A tryptophan sits just past the end of a β-strand in the PH domain of Xenopus tropicalis Pleckstrin homology-like domain family A member 2, and the starting design, a 65-residue minibinder, gathers side chains around it.

Target sequence: ILKEGDLEKRSDSFLQLWKKRRCVLTADGLHLYSDARKRGKAKVLRFDSLAKLECVEWKGERVYFTLVTLGGQEIDFRCRERSRWNAEITLALV

Starting design: RTVPISLRVPVGDHQVIIYYEVLKDGELRIIRIENESGKPLTEEEREEVKDAADDFQNLIREAKQ

Modelled complex:
């Protein structure tokens, strides 16, 4: 485990609300849980299935980034800059 | 293979996308710059893109510490 904490993920509904998800970063990918206690099924965004990491807004207090899958799915995230999620994900891609 | 990293930089009335490769030491190498408008960048706009790239590189370096 390289990093564990919460990220906000944009909902797929037409309201496009931001929802907090417990996330675990590993060398293999980003694991998204719906429950803060990590009960239930995790969605795994494997690095070998990603087309790119796009940093949409990365200066300032809030950071926005998007993971784009090889299948064309775009998953939008946001977090506080000091949480360093986009930097840690960037370093995990090595 | 590595996952490409891109950075959207607002410049004037359009956006520029910087594509990076992450090297093994955690350094970023620019592999291409794409202007979404299709217009060439002015010299001032090129400087803004360079400054943004430097800022992003520094952010990654700080995360390594």
């Amino acid at each position: 485990i390289l990093k564990e904490g919460d990220l906000e993920k944009r909902s797929d509904s037409f309201l496009q609300l931001w929802k907090k998800r417990r996330c675990v970063l590993t060398a293999d990918g980003l694991h998204l849980y719906s429950d803060a206690r990590k009960r239930g099924k995790a969605k795994v965004l494997r690095f070998d299935s990603l087309a790119k990491l796009e940093c949409v807004e990365w200066k300032g207090e809030r950071v926005y980034f998007t993971l784009v899958t090889l299948g064309g799915q775009e998953i939008d995230f946001r977090c506080r800059e000091r949480s360093r999620w986009n930097a840690e994900i960037t370093l995990a891609l090595v | 293979r590595t996952v490409p990293i891109s950075l959207r930089v607002p410049v004037g009335d359009h956006q520029v996308i910087i594509y990076y490769e992450v090297l093994k030491d955690g350094e970023l190498r620019i592999i291409r710059i794409e202007n979404e408008s299709g217009k060439p960048l002015t010299e001032e706009e090129r400087e803004e893109v360079k400054d943004a790239a430097d800022d992003f590189q520094n952010l990654i370096r700080e995360a390594k510490q």

Every structure here is modelled, and every verdict on binding is a prediction from the modelled interface, not a measurement.

The tryptophan is target W58, which meets binder L7, A52, D55 and F56. The binder's first strand pairs backbone to backbone with target L53 and C55, while binder I60, on the helix, rests against target helix residues A87, T90 and L91. Salt bridges join binder R8 to target E54 and binder D55 to target K59. All mutations are in the binder, and each mutant is made from the template, meaning the best design so far.

## Mutant 1: V3→S and L7→F

With V3→S and L7→F, the mutant is predicted to underperform the template by a wide margin. In the template, loop residue V3 lies against target L50, K52 and L93, and strand residue L7 against target C55 and W58. The mutant cannot be placed reliably on the target, so its contacts are unknown. Serine may give up nonpolar packing and phenylalanine may crowd the strand, but the two effects cannot be separated. Neither mutation is kept.

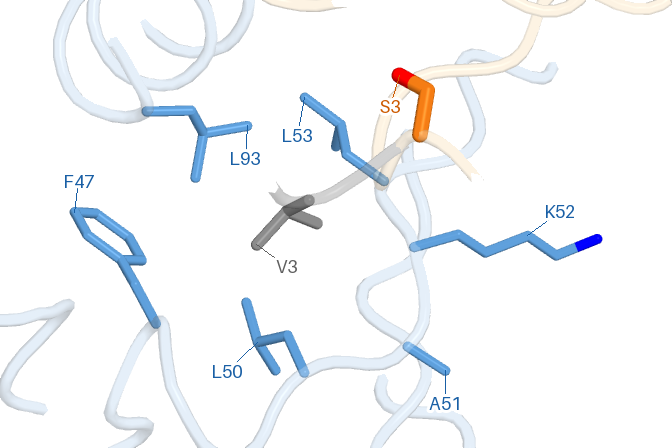
V3→S, with the mutant laid onto the template's pose near target L50, K52 and L93; the old side chain is gray, the new one orange and the target's residues blue. The close-ups each come from a single predicted structure, whose polar contacts are dashed; the discussion ignores those that don't recur across predictions.

## Mutant 2: A63→I

When A63→I is introduced, predicted binding holds about steady. On the binder helix, A63 only grazes target R84, A87 and L91, whereas isoleucine packs against all of them and target E88. Elsewhere, binder R1 loses contacts with target F47 and D48, and binder K64 leaves target L91. Gains and losses may cancel, and the template stays.

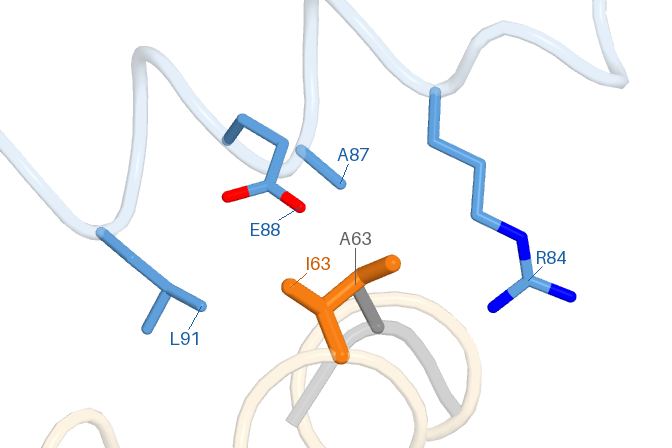
A63→I beside target R84, A87, E88 and L91.

## Mutant 3: A63→R

Swapping in A63→R is expected to leave a weaker binder. The model settles on no dependable pose to compare with alanine's light contact. A long, positively charged side chain may be awkward beside target R84 and the nonpolar A87 and L91. Alanine remains.

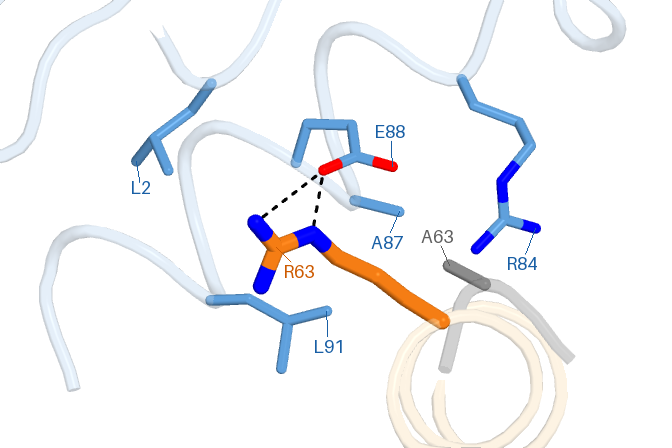
A63→R with target L2, R84, A87, E88 and L91.

## Mutant 4: P4→S

The P4→S mutant is predicted to outperform the template. In the first strand, P4 touches target K52 and makes a backbone hydrogen bond with target L53. Serine preserves both and adds backbone bonding to target A51. Proline has no amide hydrogen to donate, so replacing it probably lets the strand pairing extend. Binder R1 and K64 shed the same contacts as in mutant 2, but this design becomes the template.

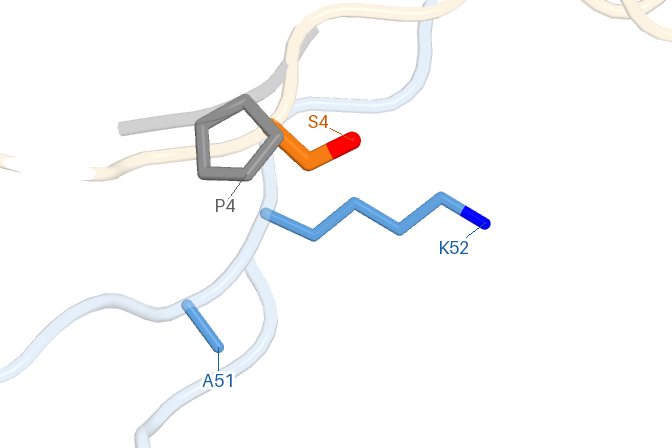
P4→S next to target A51 and K52.

## Mutant 5: A63→V

When A63→V enters the template, computed binding improves. Alanine here reaches only target A87, while valine spans target R84, A87, E88 and L91. A compact nonpolar group seems to suit this helix face. Isoleucine reaches the same residues without a benefit, although on the earlier template, so either side-chain size or background could account for the difference. V63 is carried forward.

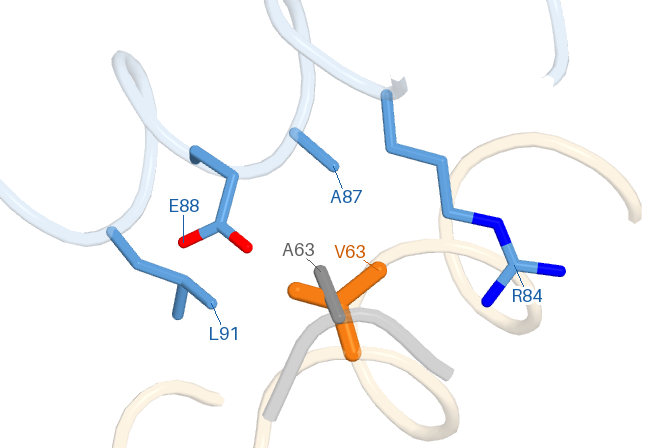
A63→V facing target R84, A87, E88 and L91.

## Mutant 6: V9→Y

Swapping in V9→Y gives a weaker predicted binder. V9, in the first strand, lies against target E57, but tyrosine finds no lasting partner. Binder I5 gains target T90, while binder L7 loses target V56 and binder A52 loses target E57. The large ring may unsettle this end of the interface, and valine stays.

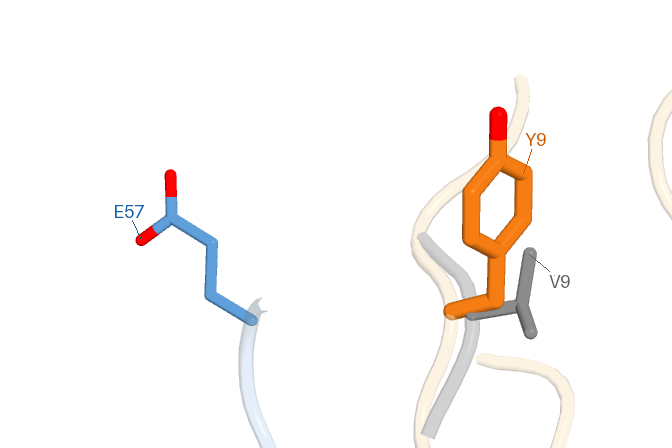
V9→Y near target E57.

## Mutant 7: R8→N

R8→N falls short of the template in predicted binding. Arginine forms a salt bridge with target E54, lies along target E54 and V56, and pairs its backbone with target C55 and E57. Asparagine retains only the backbone link to C55, and binder S6 loses its hydrogen bond to target E54. A short, neutral side chain apparently cannot replace arginine's reach and charge. The mutation is dropped.

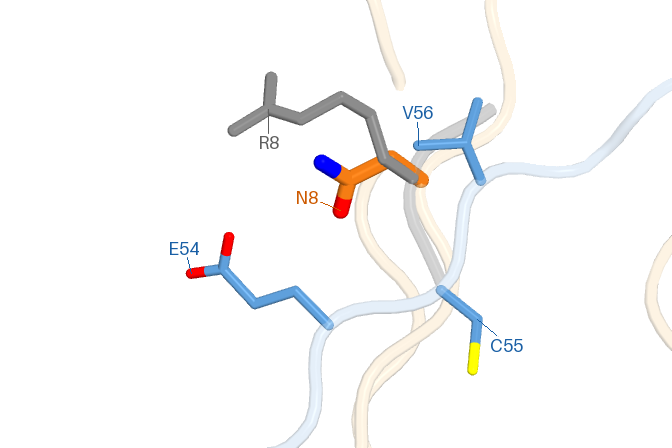
R8→N across from target E54, C55 and V56.

## Mutant 8: I5→M

With I5→M introduced, modelled binding is about unchanged. This strand position trades contact with target L53 for target L93, and binder L7, V9 and L59 each lose some packing. Exchanging one leucine partner for another suggests some tolerance for nonpolar side chains of different shape. The template keeps I5.

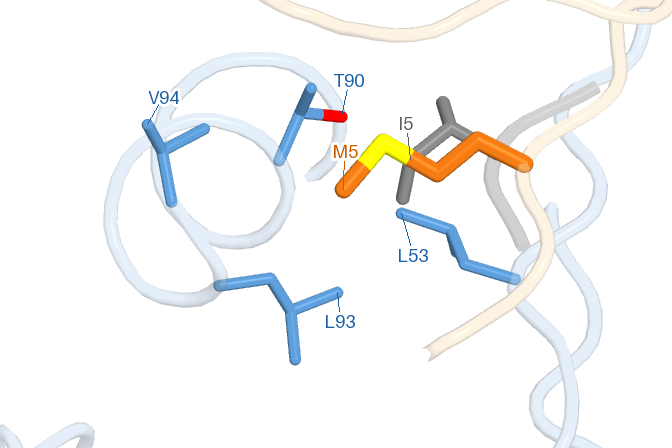
I5→M among target L53, T90, L93 and V94.

## Mutant 9: L28→I and L59→M

Swapping in L28→I and L59→M is expected to leave a roughly equal binder. In the third strand, L28 brushes target T90, and isoleucine has no stable contact. On the helix, methionine keeps L59's contacts with target R84 and A87 but exchanges target W58 for N86. Binder I5 also gains target T90. These conservative changes seem to rearrange the packing without net benefit, and neither is retained.

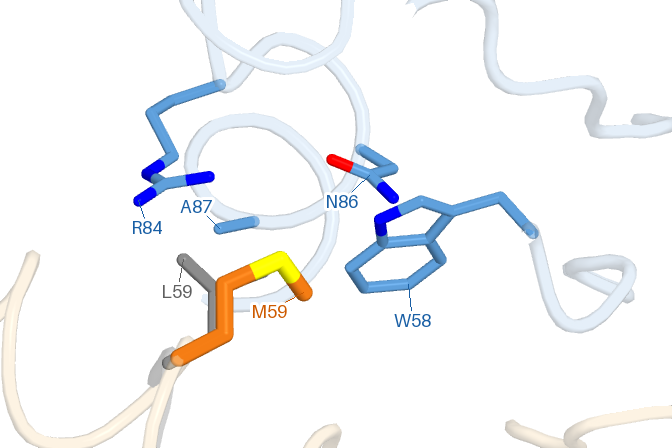
L59→M with target W58, R84, N86 and A87.

## Mutant 10: V9→R and V63→N

The pair V9→R and V63→N stands far below the template in predicted binding. R9 replaces valine's packing against target E57 with a salt bridge. N63 holds only target L91, giving up R84, A87 and E88, and binder S4, I5 and S6 also lose contacts along the target strand. A polar amide may suit the helix patch poorly, though neither mutation is tested alone. Despite the new salt bridge, both are discarded.

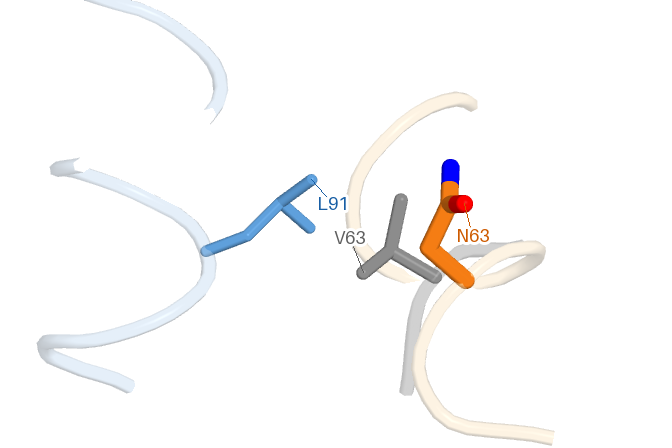
V63→N near target L91, with the old binder laid onto the new pose.

## Mutant 11: R8→T

When R8→T is introduced, predicted binding declines. Threonine maintains the backbone pairing with target C55 and E57 and still touches target V56, but both it and the binder S6 side chain lose their hold on target E54. Binder V9 and F56 lose packing too, while I5 gains some. Threonine generally suits strands, so the missing salt bridge is a plausible cost. R8 stays.

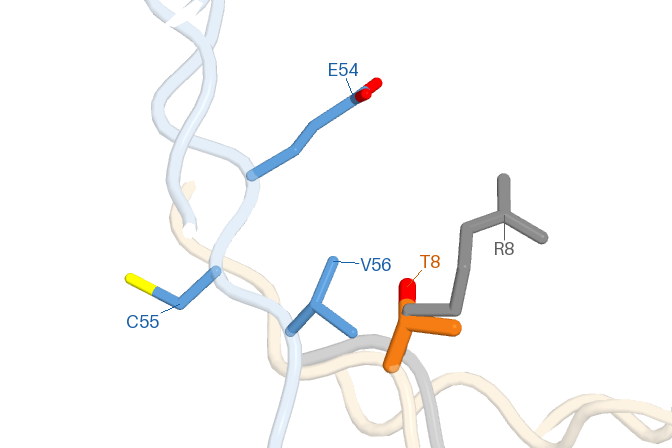
R8→T beside target E54, C55 and V56.

## Mutant 12: S6→H and R8→I

Swapping in S6→H and R8→I leaves a weaker binder in the model. Both positions keep their backbone pairing. H6 leans on target K52 and E54, and I8 covers target E54 and V56, but serine's hydrogen bond and arginine's salt bridge to E54 disappear. Binder D55 also comes close to the like-charged target E57. Packing may be a poor substitute for polar partners at E54, although the blame cannot be divided. The template is unchanged.

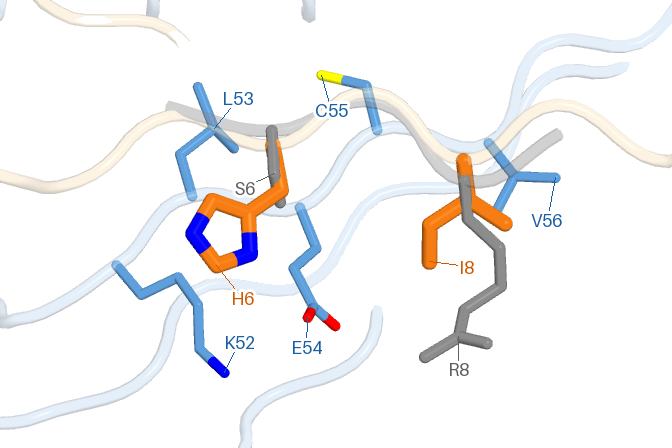
S6→H and R8→I along target K52, L53, E54, C55 and V56.

## Mutant 13: R1→H and I60→V

Together, R1→H and I60→V are predicted to outperform the template. At the binder's N-terminus, R1 touches target F47 and hydrogen-bonds to the backbone of target A27. Histidine instead settles against target D48 and L70 and bonds to the backbone of target L50. V60 reaches target T90, A87 and L91 just as isoleucine does. The visible change is mostly at position 1, but the smaller valine could also fit better, so neither takes sole credit. Both are carried forward.

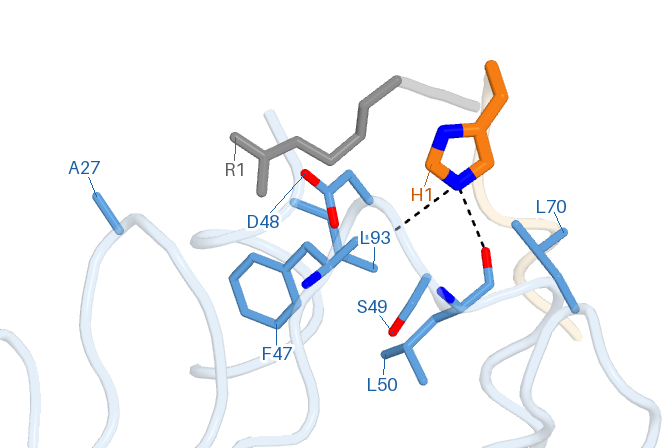
R1→H with target A27, F47, D48, L50 and L70.

## Mutant 14: R8→T

When R8→T is introduced into this newer template, computed binding declines. Threonine keeps the backbone bonds to target C55 and E57 but none of arginine's side-chain contacts with target E54 and V56. Binder S6 again loses its bond to E54, supporting the inference that polar partners for this glutamate help. The mutant is set aside.

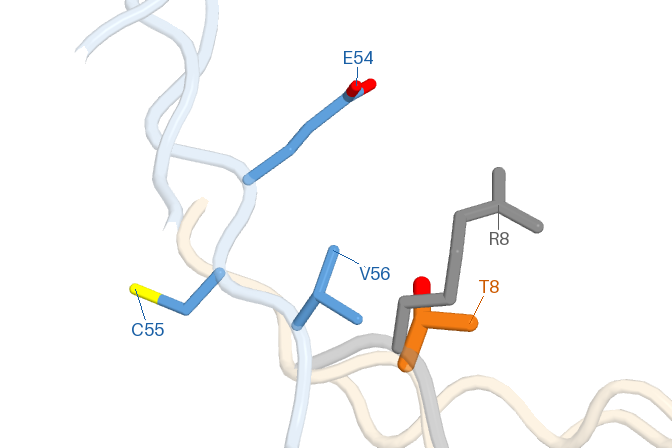
R8→T opposite target E54, C55 and V56.

## Mutant 15: V3→A and E48→D

Swapping in V3→A and E48→D is predicted to weaken the binder. A3 still meets target L50, K52 and L93 and adds A51, though it offers less nonpolar surface than valine. On the binder helix, shortening E48 ends a faint contact with target K59. Binder S4 also slips off target K52. Either shortened side chain could be responsible, and neither is kept.

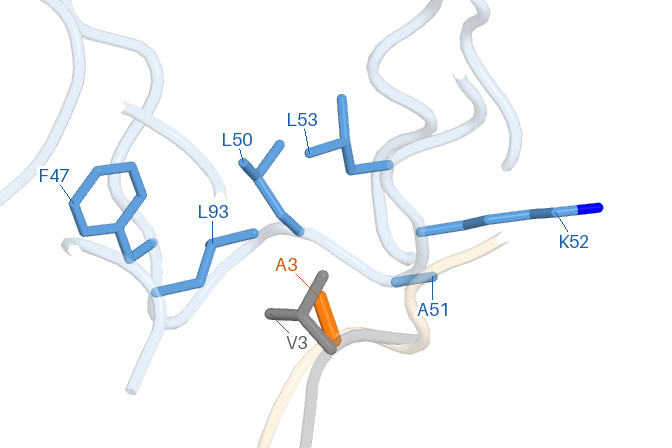
V3→A among target L50, A51, K52 and L93.

## Mutant 16: E48→H and V60→M

The combination of E48→H and V60→M underperforms the template in the prediction. H48 trades glutamate's slight touch on target K59 for packing and a hydrogen bond with target E57. M60 keeps target A87 and T90 but loses L91, and binder H1, I5 and L7 each give up contact, though I5 regains target L53. Methionine may fit the helix face less well than a branched residue, or the lost charge may matter. Both mutations are dropped.

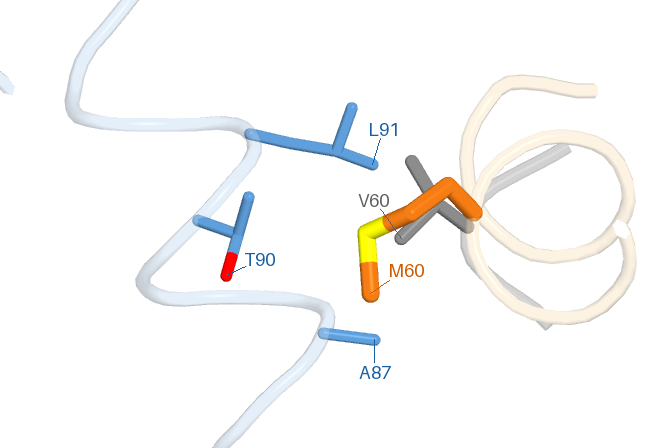
V60→M facing target A87, T90 and L91.

## Mutant 17: R8→T and V22→L

When R8→T and V22→L are introduced together, predicted binding improves. T8 again keeps only its backbone pairing, and binder S6 lets go of target E54. In the second strand, V22 touches just target V94, whereas the longer leucine reaches target T90, L93 and V94. Binder L28 now rests on target T90 as well. Since R8→T alone does worse on this same template, the gain points to V22→L, probably through fuller nonpolar packing against the target helix. Both mutations enter the template.

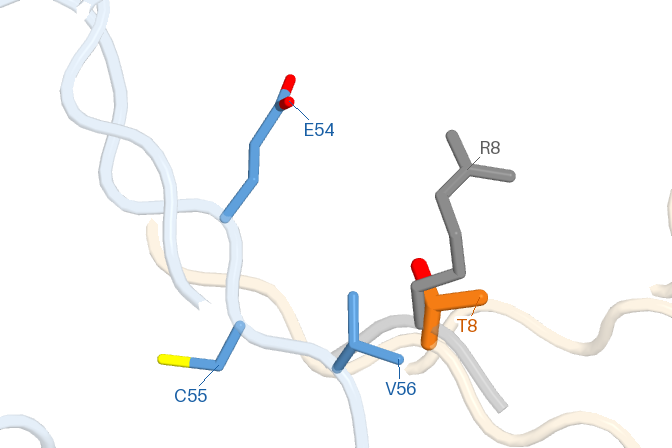
R8→T alongside target E54, C55 and V56.

## Mutant 18: E48→A

Swapping in E48→A is expected to leave a far weaker binder. E48 only skims target K59, and alanine has no lasting contact. Binder L28 and V60 both lose target T90. These small changes do not explain so large a drop, though longer-range attraction to K59 or a role in positioning the binder helix is possible. E48 stays.

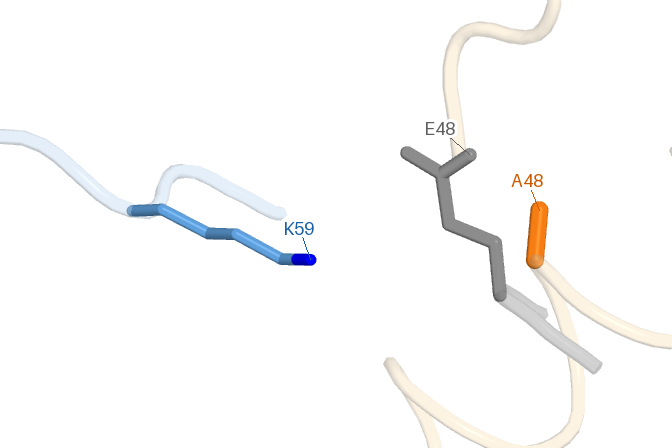
E48→A near target K59.

## The resulting design

The best design overall is mutant 17: HTVSISLTVPVGDHQVIIYYELLKDGELRIIRIENESGKPLTEEEREEVKDAADDFQNLVREVKQ

It carries R1→H, P4→S, R8→T, V22→L, I60→V and A63→V. It is predicted to bind far better than the start, and its interface is modelled with confidence. Target W58 is no longer among its steady contacts.

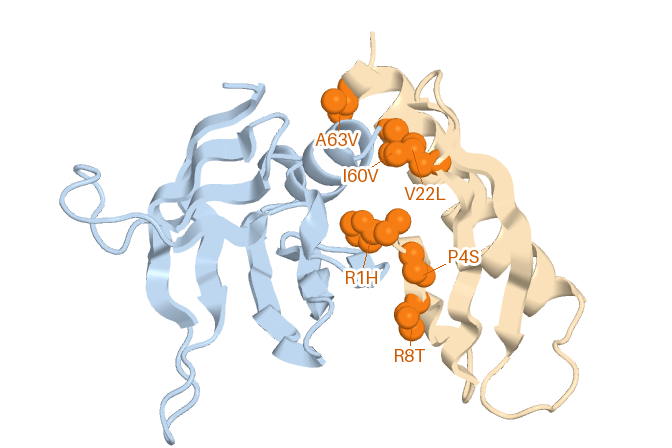
The whole final complex, with the target pale blue, the binder pale orange and the side chains that differ from the start as orange spheres.

## What this target wants

The predictions favor a binder strand whose positions 4, 6 and 8 pair with the backbone of target A51, L53, C55 and E57, with a free backbone amide at position 4. Modest nonpolar side chains at binder 3, 5, 7 and 9 pack alongside, and binder H1 rests on target D48 and L70. At position 8, arginine beats each single replacement tried, probably through its salt bridge to target E54, so the final threonine appears to be a passenger.

Against the target helix, they favor aliphatic side chains of suitable size: leucine at binder 22 for target T90, L93 and the adjoining V94, and valine at 63 for target R84, A87, E88 and L91. Binder L59 and V60 fill out this surface, and binder E62 forms a salt bridge with target R84. Glutamate at binder 48 is worth keeping despite its slight contact.

The predictions argue against proline at binder 4, tyrosine at 9, arginine at 63 and alanine at 48. Smaller residues at 3, phenylalanine at 7, methionine at 60 and asparagine at 63 also call for caution, though each is tried only alongside another mutation.